Mutations in a minibinder against a Spirochaetaceae nucleotidyltransferase

The target was a nucleotidyltransferase from Spirochaetaceae.

Target sequence: MSQDLRWRQRLNSFTLSLAALDEVLERREGRPLDRVEIQALIKSFELSYETGWNLLKDWLEFQGITGISGSRDAIRKAFGLGLIRDGDTWMEMLRTRNRTAHAYNEAVAREVEEYIALRFHQTLHSLLKEMQRRESLENEAQ

Starting minibinder: MSRKEELEELIEMAKEFIEKLKSKKKGEKFSKELLEEMQEFQSKLSQFISALYFEEVLSQGNDDNVSDIIDFLENAVEELKEMLEEEQ

A model of the two together, with the target as the first chain:
Amino acid sequence: MSQDLRWRQRLNSFTLSLAALDEVLERREGRPLDRVEIQALIKSFELSYETGWNLLKDWLEFQGITGISGSRDAIRKAFGLGLIRDGDTWMEMLRTRNRTAHAYNEAVAREVEEYIALRFHQTLHSLLKEMQRRESLENEAQ
Amino acid sequence: MSRKEELEELIEMAKEFIEKLKSKKKGEKFSKELLEEMQEFQSKLSQFISALYFEEVLSQGNDDNVSDIIDFLENAVEELKEMLEEEQ
């Protein structure tokens, strides 16, 4: 698969994952999420994070950057090159993604829900907007 | 088994899966045995890093996802190595 096709397919997957996250968060605006909805939120966050950092990697490789070794490296390089502006939040998403292994504990799940709703959702959407902008620019150059 | 030993074991298992997957012929489906082994690995891995994406890719069960599985496993090796360094 060409590097140009790879990041575009990843962007589509990221877009769909983030739309699922949005859907669950919309239910939060009308009332507190129940336990089932919190688990759906956490699942959609995990998928959005995974597709998001892979999107960073796929874009950087499309730009000719090689030797990207894992998510931390991808995030650091993306921040250094201006692809993302809030690298600290991306690192917190990585840490929080690993905490979801304990989301059977309601207090942990509620804390993760709060981080997703108040901080991570906005950061994930910032990447979506930036990548849509870059997609438009790439389409014009063809 | 200690936390350090568990991390070392997971790293070695991931590397073995990567090697097996890179040697697969295009169009060859996963054997039932291999799929069961990867699902057991996914269960153990989930105690250390999120494996939900791995589960999603495995559930599709076709050779179009082999490169995605390898990408996940290579990243998992790096994350597990970082955790191993923190244990020391």

All structures and changes in binding described here came from computation, and none was measured.

In the first trial, D68A+E79Q gave a poorer predicted binder than the starting design. Both positions lay in the binder's fourth helix, where Asp68 had formed a salt bridge with target Arg10 and Glu79 another with target Arg97. The variant could not be placed reliably on the target. Removing two negative charges that faced arginines was a likely cause, although their separate effects were unknown.

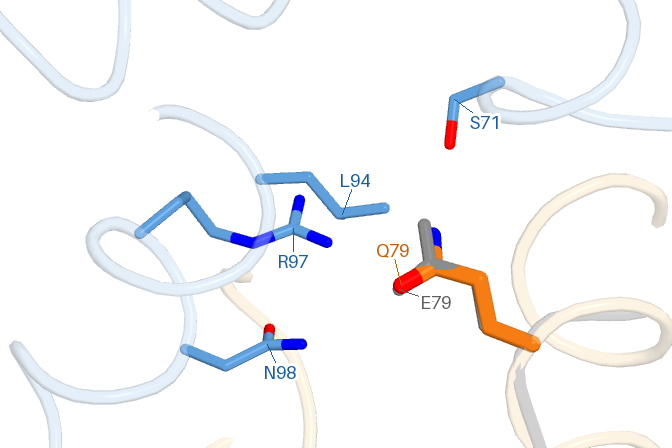
E79Q overlaid on the earlier design's pose near target Leu94, Arg97 and Asn98, with the old side chain in gray, the new one in orange and target residues in blue. The close-ups each come from a single predicted structure, whose polar contacts are dashed; the text goes by what most predictions agree on, which may be fewer bonds.

S46A+E82I+M83V left predicted binding about the same. Position 46, in the binder's second helix, only grazed target Ala101 as either serine or alanine. In the fourth helix, Ile82 replaced a salt bridge to target Arg72 with packing against that residue, and Val83 lost the faint contact of methionine with target Asn98. The bridge from position 82 thus appeared dispensable, and the starting design remained the current lead.

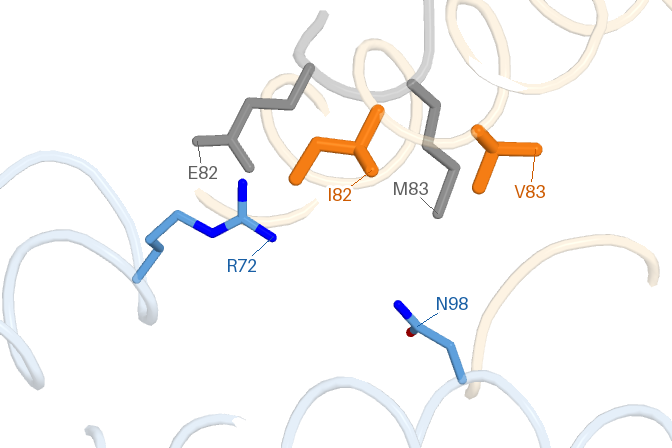
E82I and M83V with target Arg72 and Asn98.

N75Y was expected to hurt binding. Asn75, in the binder's fourth helix, had rested against target Trp53 and Gly70 and hydrogen-bonded to the backbone of Ser71. With tyrosine there, no dependable complex emerged. A site so close to the target's main chain probably suited a short polar group and had little room for an aromatic ring.

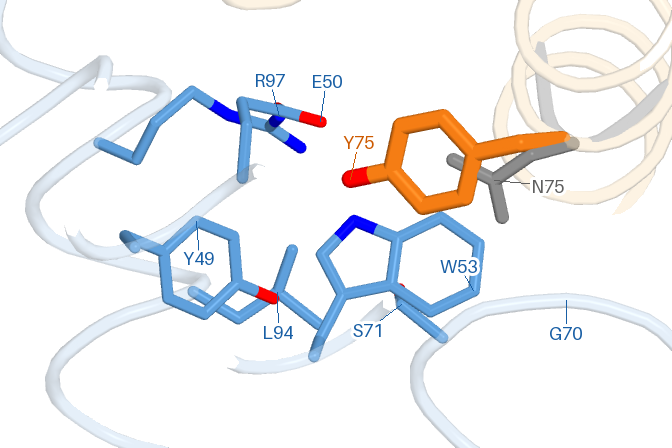
N75Y overlaid on the earlier pose among target Trp53, Gly70, Ser71 and Arg97.

F48M+D68H+E82D produced a predicted loss, and the binder's position became uncertain. Binder Phe48 had made only marginal contact with target Asn98, while Asp68 and Glu82 had paired with target Arg10 and Arg72. Since the bridge at 82 had already been removed without apparent cost, the missing carboxylate at 68 was the stronger suspect, though the trial did not isolate it.

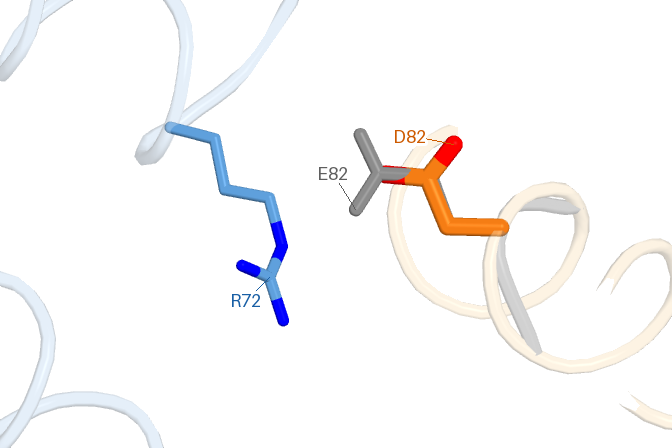
E82D overlaid on the earlier pose beside target Arg72.

Y53F was also a poorer predicted binder. Tyr53, in the binder's third helix, had packed against target Leu47 and Glu50 and hydrogen-bonded to Arg10. Phenylalanine kept the ring and lacked only the hydroxyl, yet the variant had no well-defined binding mode. This pointed to the hydrogen bond with Arg10 as a useful anchor.

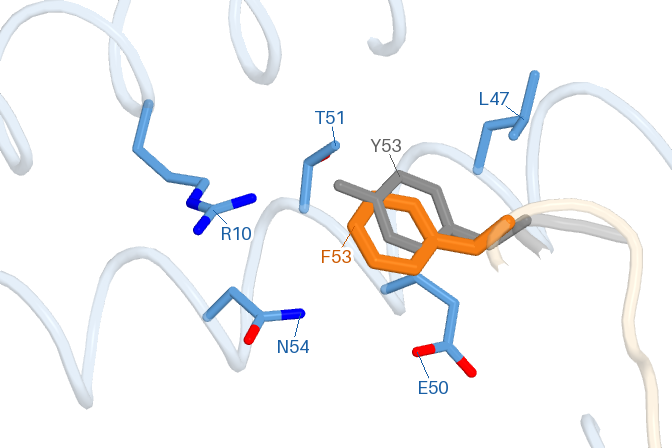
Y53F with target Arg10, Leu47 and Glu50.

L52T brought a large predicted gain and became the current lead. Leu52, in the binder's third helix, had lain against target Lys43, Glu46 and Leu47. Threonine preserved all of that packing and added a hydrogen bond to Glu46. A smaller side chain with both a methyl and a hydroxyl group seemed to match this partly charged patch better than a purely hydrophobic one.

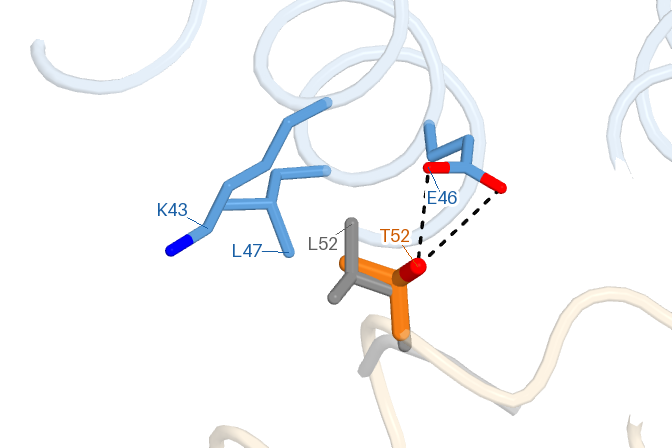
L52T with target Lys43, Glu46 and Leu47.

T52A+N75D was expected to help, and the pair was carried forward. Binder Ala52 packed only on target Glu46, without the hydrogen bond. Binder Asp75 kept the contacts of asparagine with target Trp53 and Gly70 and its hydrogen bonds to the backbone and side chain of Ser71. It also packed on Ser71 and formed a salt bridge with Arg97, despite lying near the like charge of Glu50.

Nearby, binder Glu79 picked up a salt bridge to target Arg72 and packing on Leu94, while binder Asp68 lost a bridge to target Arg6. Because position 52 gave up contacts, Asp75 was the more plausible source of the gain, but it was not tested alone.

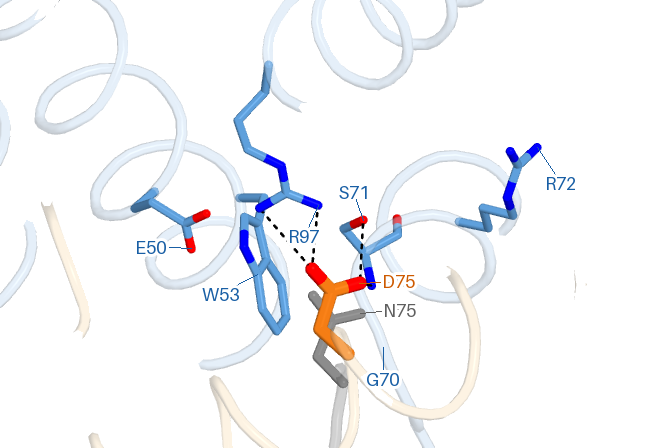
N75D with target Glu50, Trp53, Gly70, Ser71 and Arg97.

With I49A+D75A, the result was a much poorer predicted binder than the current lead, and no convincing complex was obtained. Ile49, in the loop before the binder's third helix, had packed on target Arg97. Alanine offered little surface there, and at position 75 it could provide neither the hydrogen bonds to target Ser71 nor the charge for Arg97. Either change, or both, could have accounted for the loss.

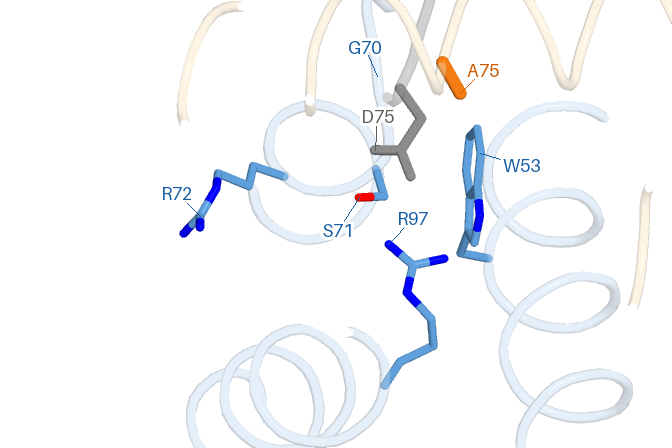
D75A with target Trp53, Gly70, Ser71 and Arg97.

I49L+E56R made little difference to predicted binding and was not kept. Binder Leu49 packed on target Asn98 in place of Arg97. In the third helix, Arg56 reached target Leu47, whereas glutamate had made no consistent contact. Binder Ser50 no longer packed on target Glu46, and the bond from binder Tyr53 to target Arg10 disappeared. The new packing may have offset these losses, or that bond may have mattered less in this background.

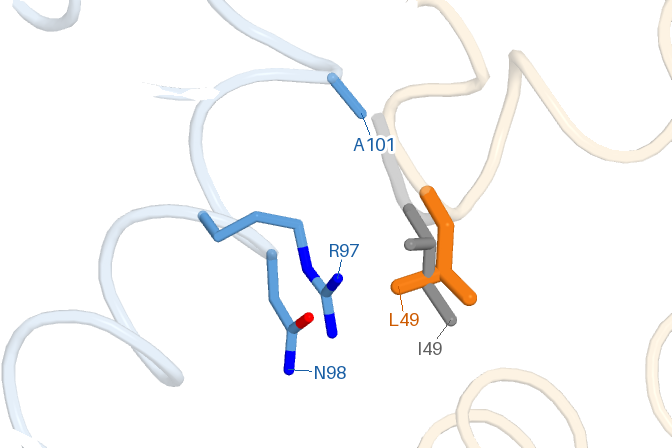
I49L with target Arg97, Asn98 and Ala101.

D71F+F72Y, both in the binder's fourth helix, led to a predicted loss. Asp71 had formed salt bridges with target Arg6 and Lys57, although it sat near target Asp58. Phenylalanine removed that repulsion along with both bridges, leaving only packing on Lys57. Position 72 merely brushed target Glu50 with either ring, so the lost charge pairs were the likelier explanation.

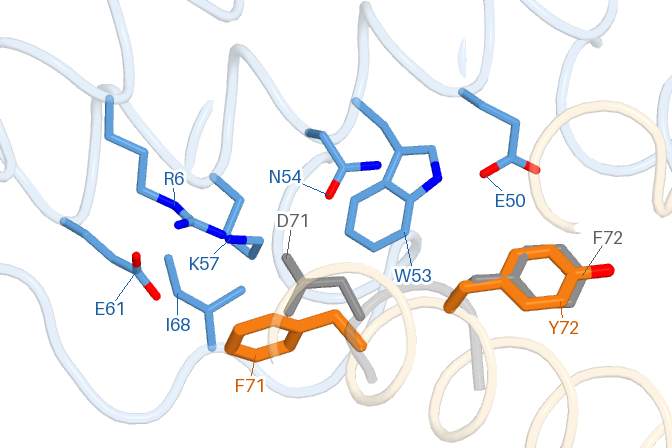
D71F and F72Y with target Arg6, Glu50, Trp53 and Lys57.

D68Y was expected to hurt binding severely. It replaced the binder aspartate that paired with target Arg10 by a large neutral ring, and the variant found no reliable placement. As a single mutation, it showed the sensitivity of position 68 directly. Added bulk may have contributed, but the earlier losses involving alanine and histidine suggested a shared cause in the missing negative charge.

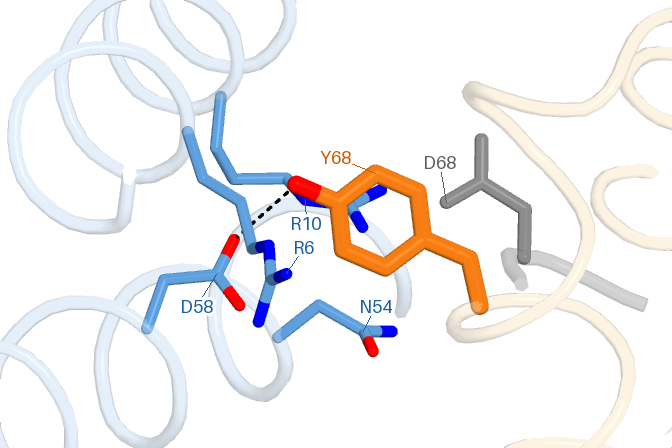
D68Y with target Arg6, Arg10, Asn54 and Asp58.

For I49S+E56V, the predicted loss was large, and the arrangement of the complex was again uncertain. Binder Ile49 had packed on target Arg97, while Glu56 had no stable partner on the target. A small polar serine probably could not supply the packing that isoleucine and leucine offered. Valine, which is less favorable in helices than glutamate, might also have disturbed the third helix.

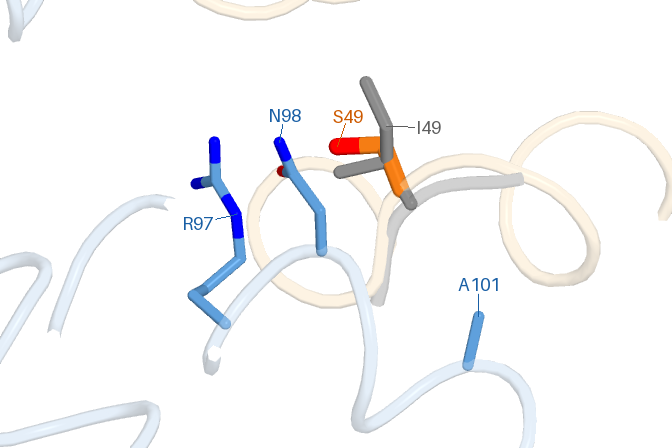
I49S overlaid on the earlier pose near target Arg97, Asn98 and Ala101.

A52T+F72Y+E78Q yielded a better predicted binder, which became the current lead. Binder Thr52 recovered its packing on target Lys43 and Leu47 and its hydrogen bond to Glu46. In the fourth helix, Gln78 hydrogen-bonded to both the backbone and side chain of Ser69, a target loop residue that glutamate had scarcely reached. Unlike a carboxylate, its amide could donate as well as accept hydrogen bonds.

Binder Tyr72 still made only slight contact with target Glu50, and its presence in this variant strengthened the case against D71F. The new bonds from positions 52 and 78 could each have helped, but their shares were not separated.

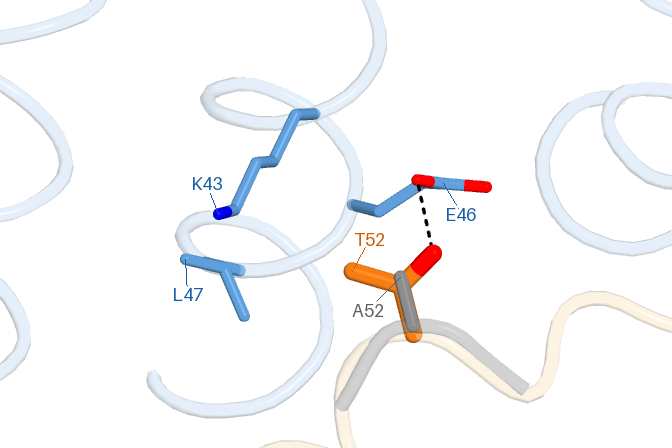
A52T with target Lys43, Glu46 and Leu47.

I49Y+D68L+E79P was a far poorer predicted binder, with no trustworthy fit to the target. In the current lead, Ile49 had packed on target Asn98 and Asp68 had paired with target Arg10. Binder Glu79 had bridged to target Arg72, packed on Leu94 and hydrogen-bonded to Asn98. The mutations removed both carboxylates, enlarged the loop residue and put a helix-breaking proline into the fourth helix, so no single cause could be assigned.

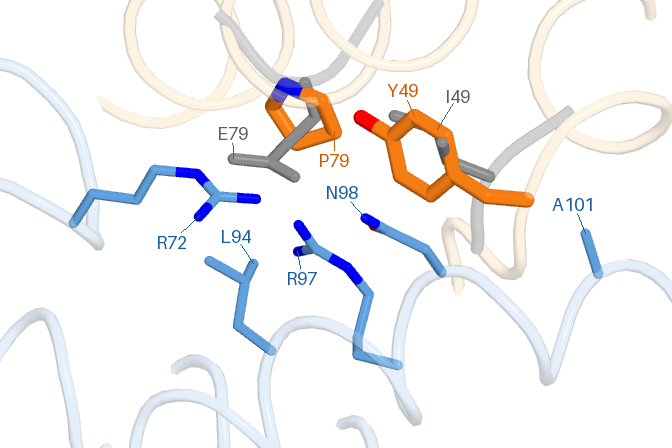
E79P and I49Y overlaid on the earlier pose near target Arg72, Leu94, Arg97 and Asn98.

E36K+S67R+E82Y was roughly neutral for predicted binding and was set aside. Position 36, in the binder's second helix, made no lasting target contact in either form. In the fourth helix, Ser67 had hydrogen-bonded to target Arg6. Arginine instead packed on Arg6 and formed a salt bridge with target Glu61, but brought its positive charge close to Arg6 and Lys57, so attraction and repulsion may have cancelled. Binder Tyr82 packed on target Arg72, which glutamate had only skimmed in the current lead.

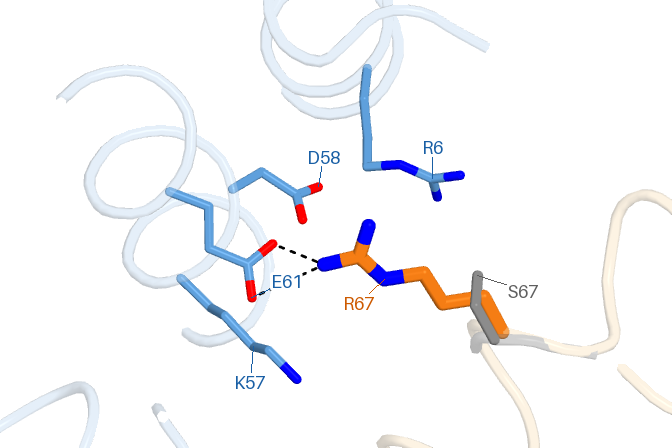
S67R with target Arg6, Lys57 and Glu61.

Q42M+S67R+E82Y likewise produced no clear predicted gain or loss and was not carried forward. Neither glutamine nor methionine at binder position 42 engaged the target consistently. Binder Arg67 repeated its mixture of favorable and unfavorable charge contacts, while Tyr82 this time hardly met target Arg72. Small shifts in packing, including binder Glu56 reaching target Leu47, brought no evident benefit.

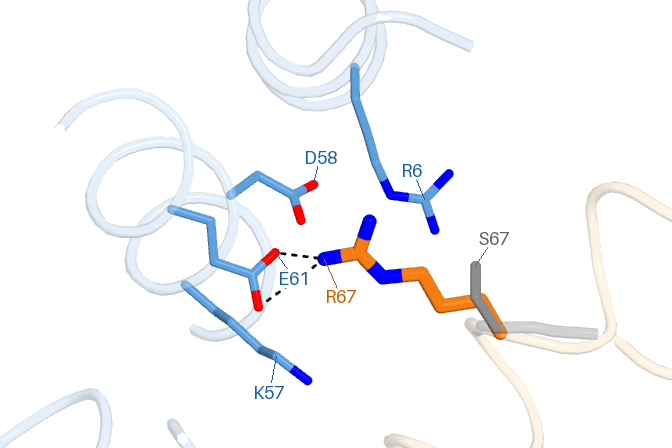
S67R in the Q42M+S67R+E82Y variant, with target Arg6, Lys57 and Glu61.

The best design overall differed from the start by L52T+F72Y+N75D+E78Q. It was a much better predicted binder than the starting design, and its interface was modelled with confidence.

Final minibinder: MSRKEELEELIEMAKEFIEKLKSKKKGEKFSKELLEEMQEFQSKLSQFISATYFEEVLSQGNDDNVSDIIDYLEDAVQELKEMLEEEQ

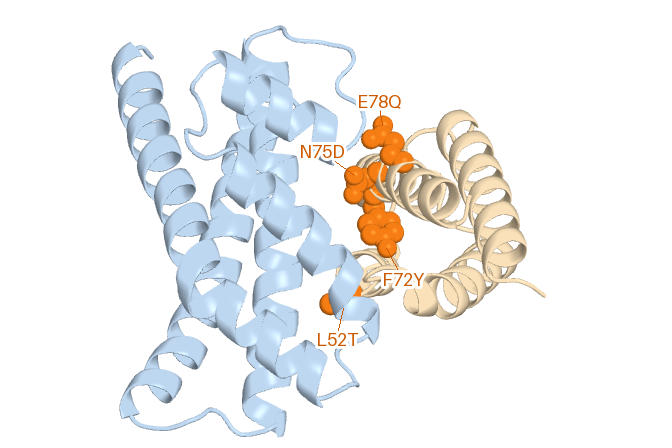
The whole final complex, with the target in pale blue, the binder in pale orange and the side chains that differ from the start as orange spheres.

Taken together, the predictions favored acidic side chains along the binder's fourth helix, facing the target's basic residues. Asp68 paired with Arg10, Asp71 with Arg6 and Lys57, Asp75 with Arg97, and Glu79 with Arg72. Position 75 appeared to need a short polar side chain able to hydrogen-bond to target Ser71, and glutamine at 78 suited the neighboring Ser69.

In the third helix, the predictions favored threonine at 52, for packing and a hydrogen bond to target Glu46, and tyrosine at 53, whose hydroxyl reached target Arg10. The preceding loop contributed a hydrogen bond from Ser50 to target Glu46 and seemed to prefer isoleucine or leucine at 49, against target Arg97 or Asn98.

The changes to avoid, by these predictions, were aromatic rings at 68 or 75 and removal of the Tyr53 hydroxyl. Combined mutations also argued against removing the charge at 68, 71, 75 or 79, and against small or aromatic residues at 49. The substitutions tried at 36, 42, 46, 67 and 83, and isoleucine or tyrosine at 82, appeared tolerated but offered no predicted gain.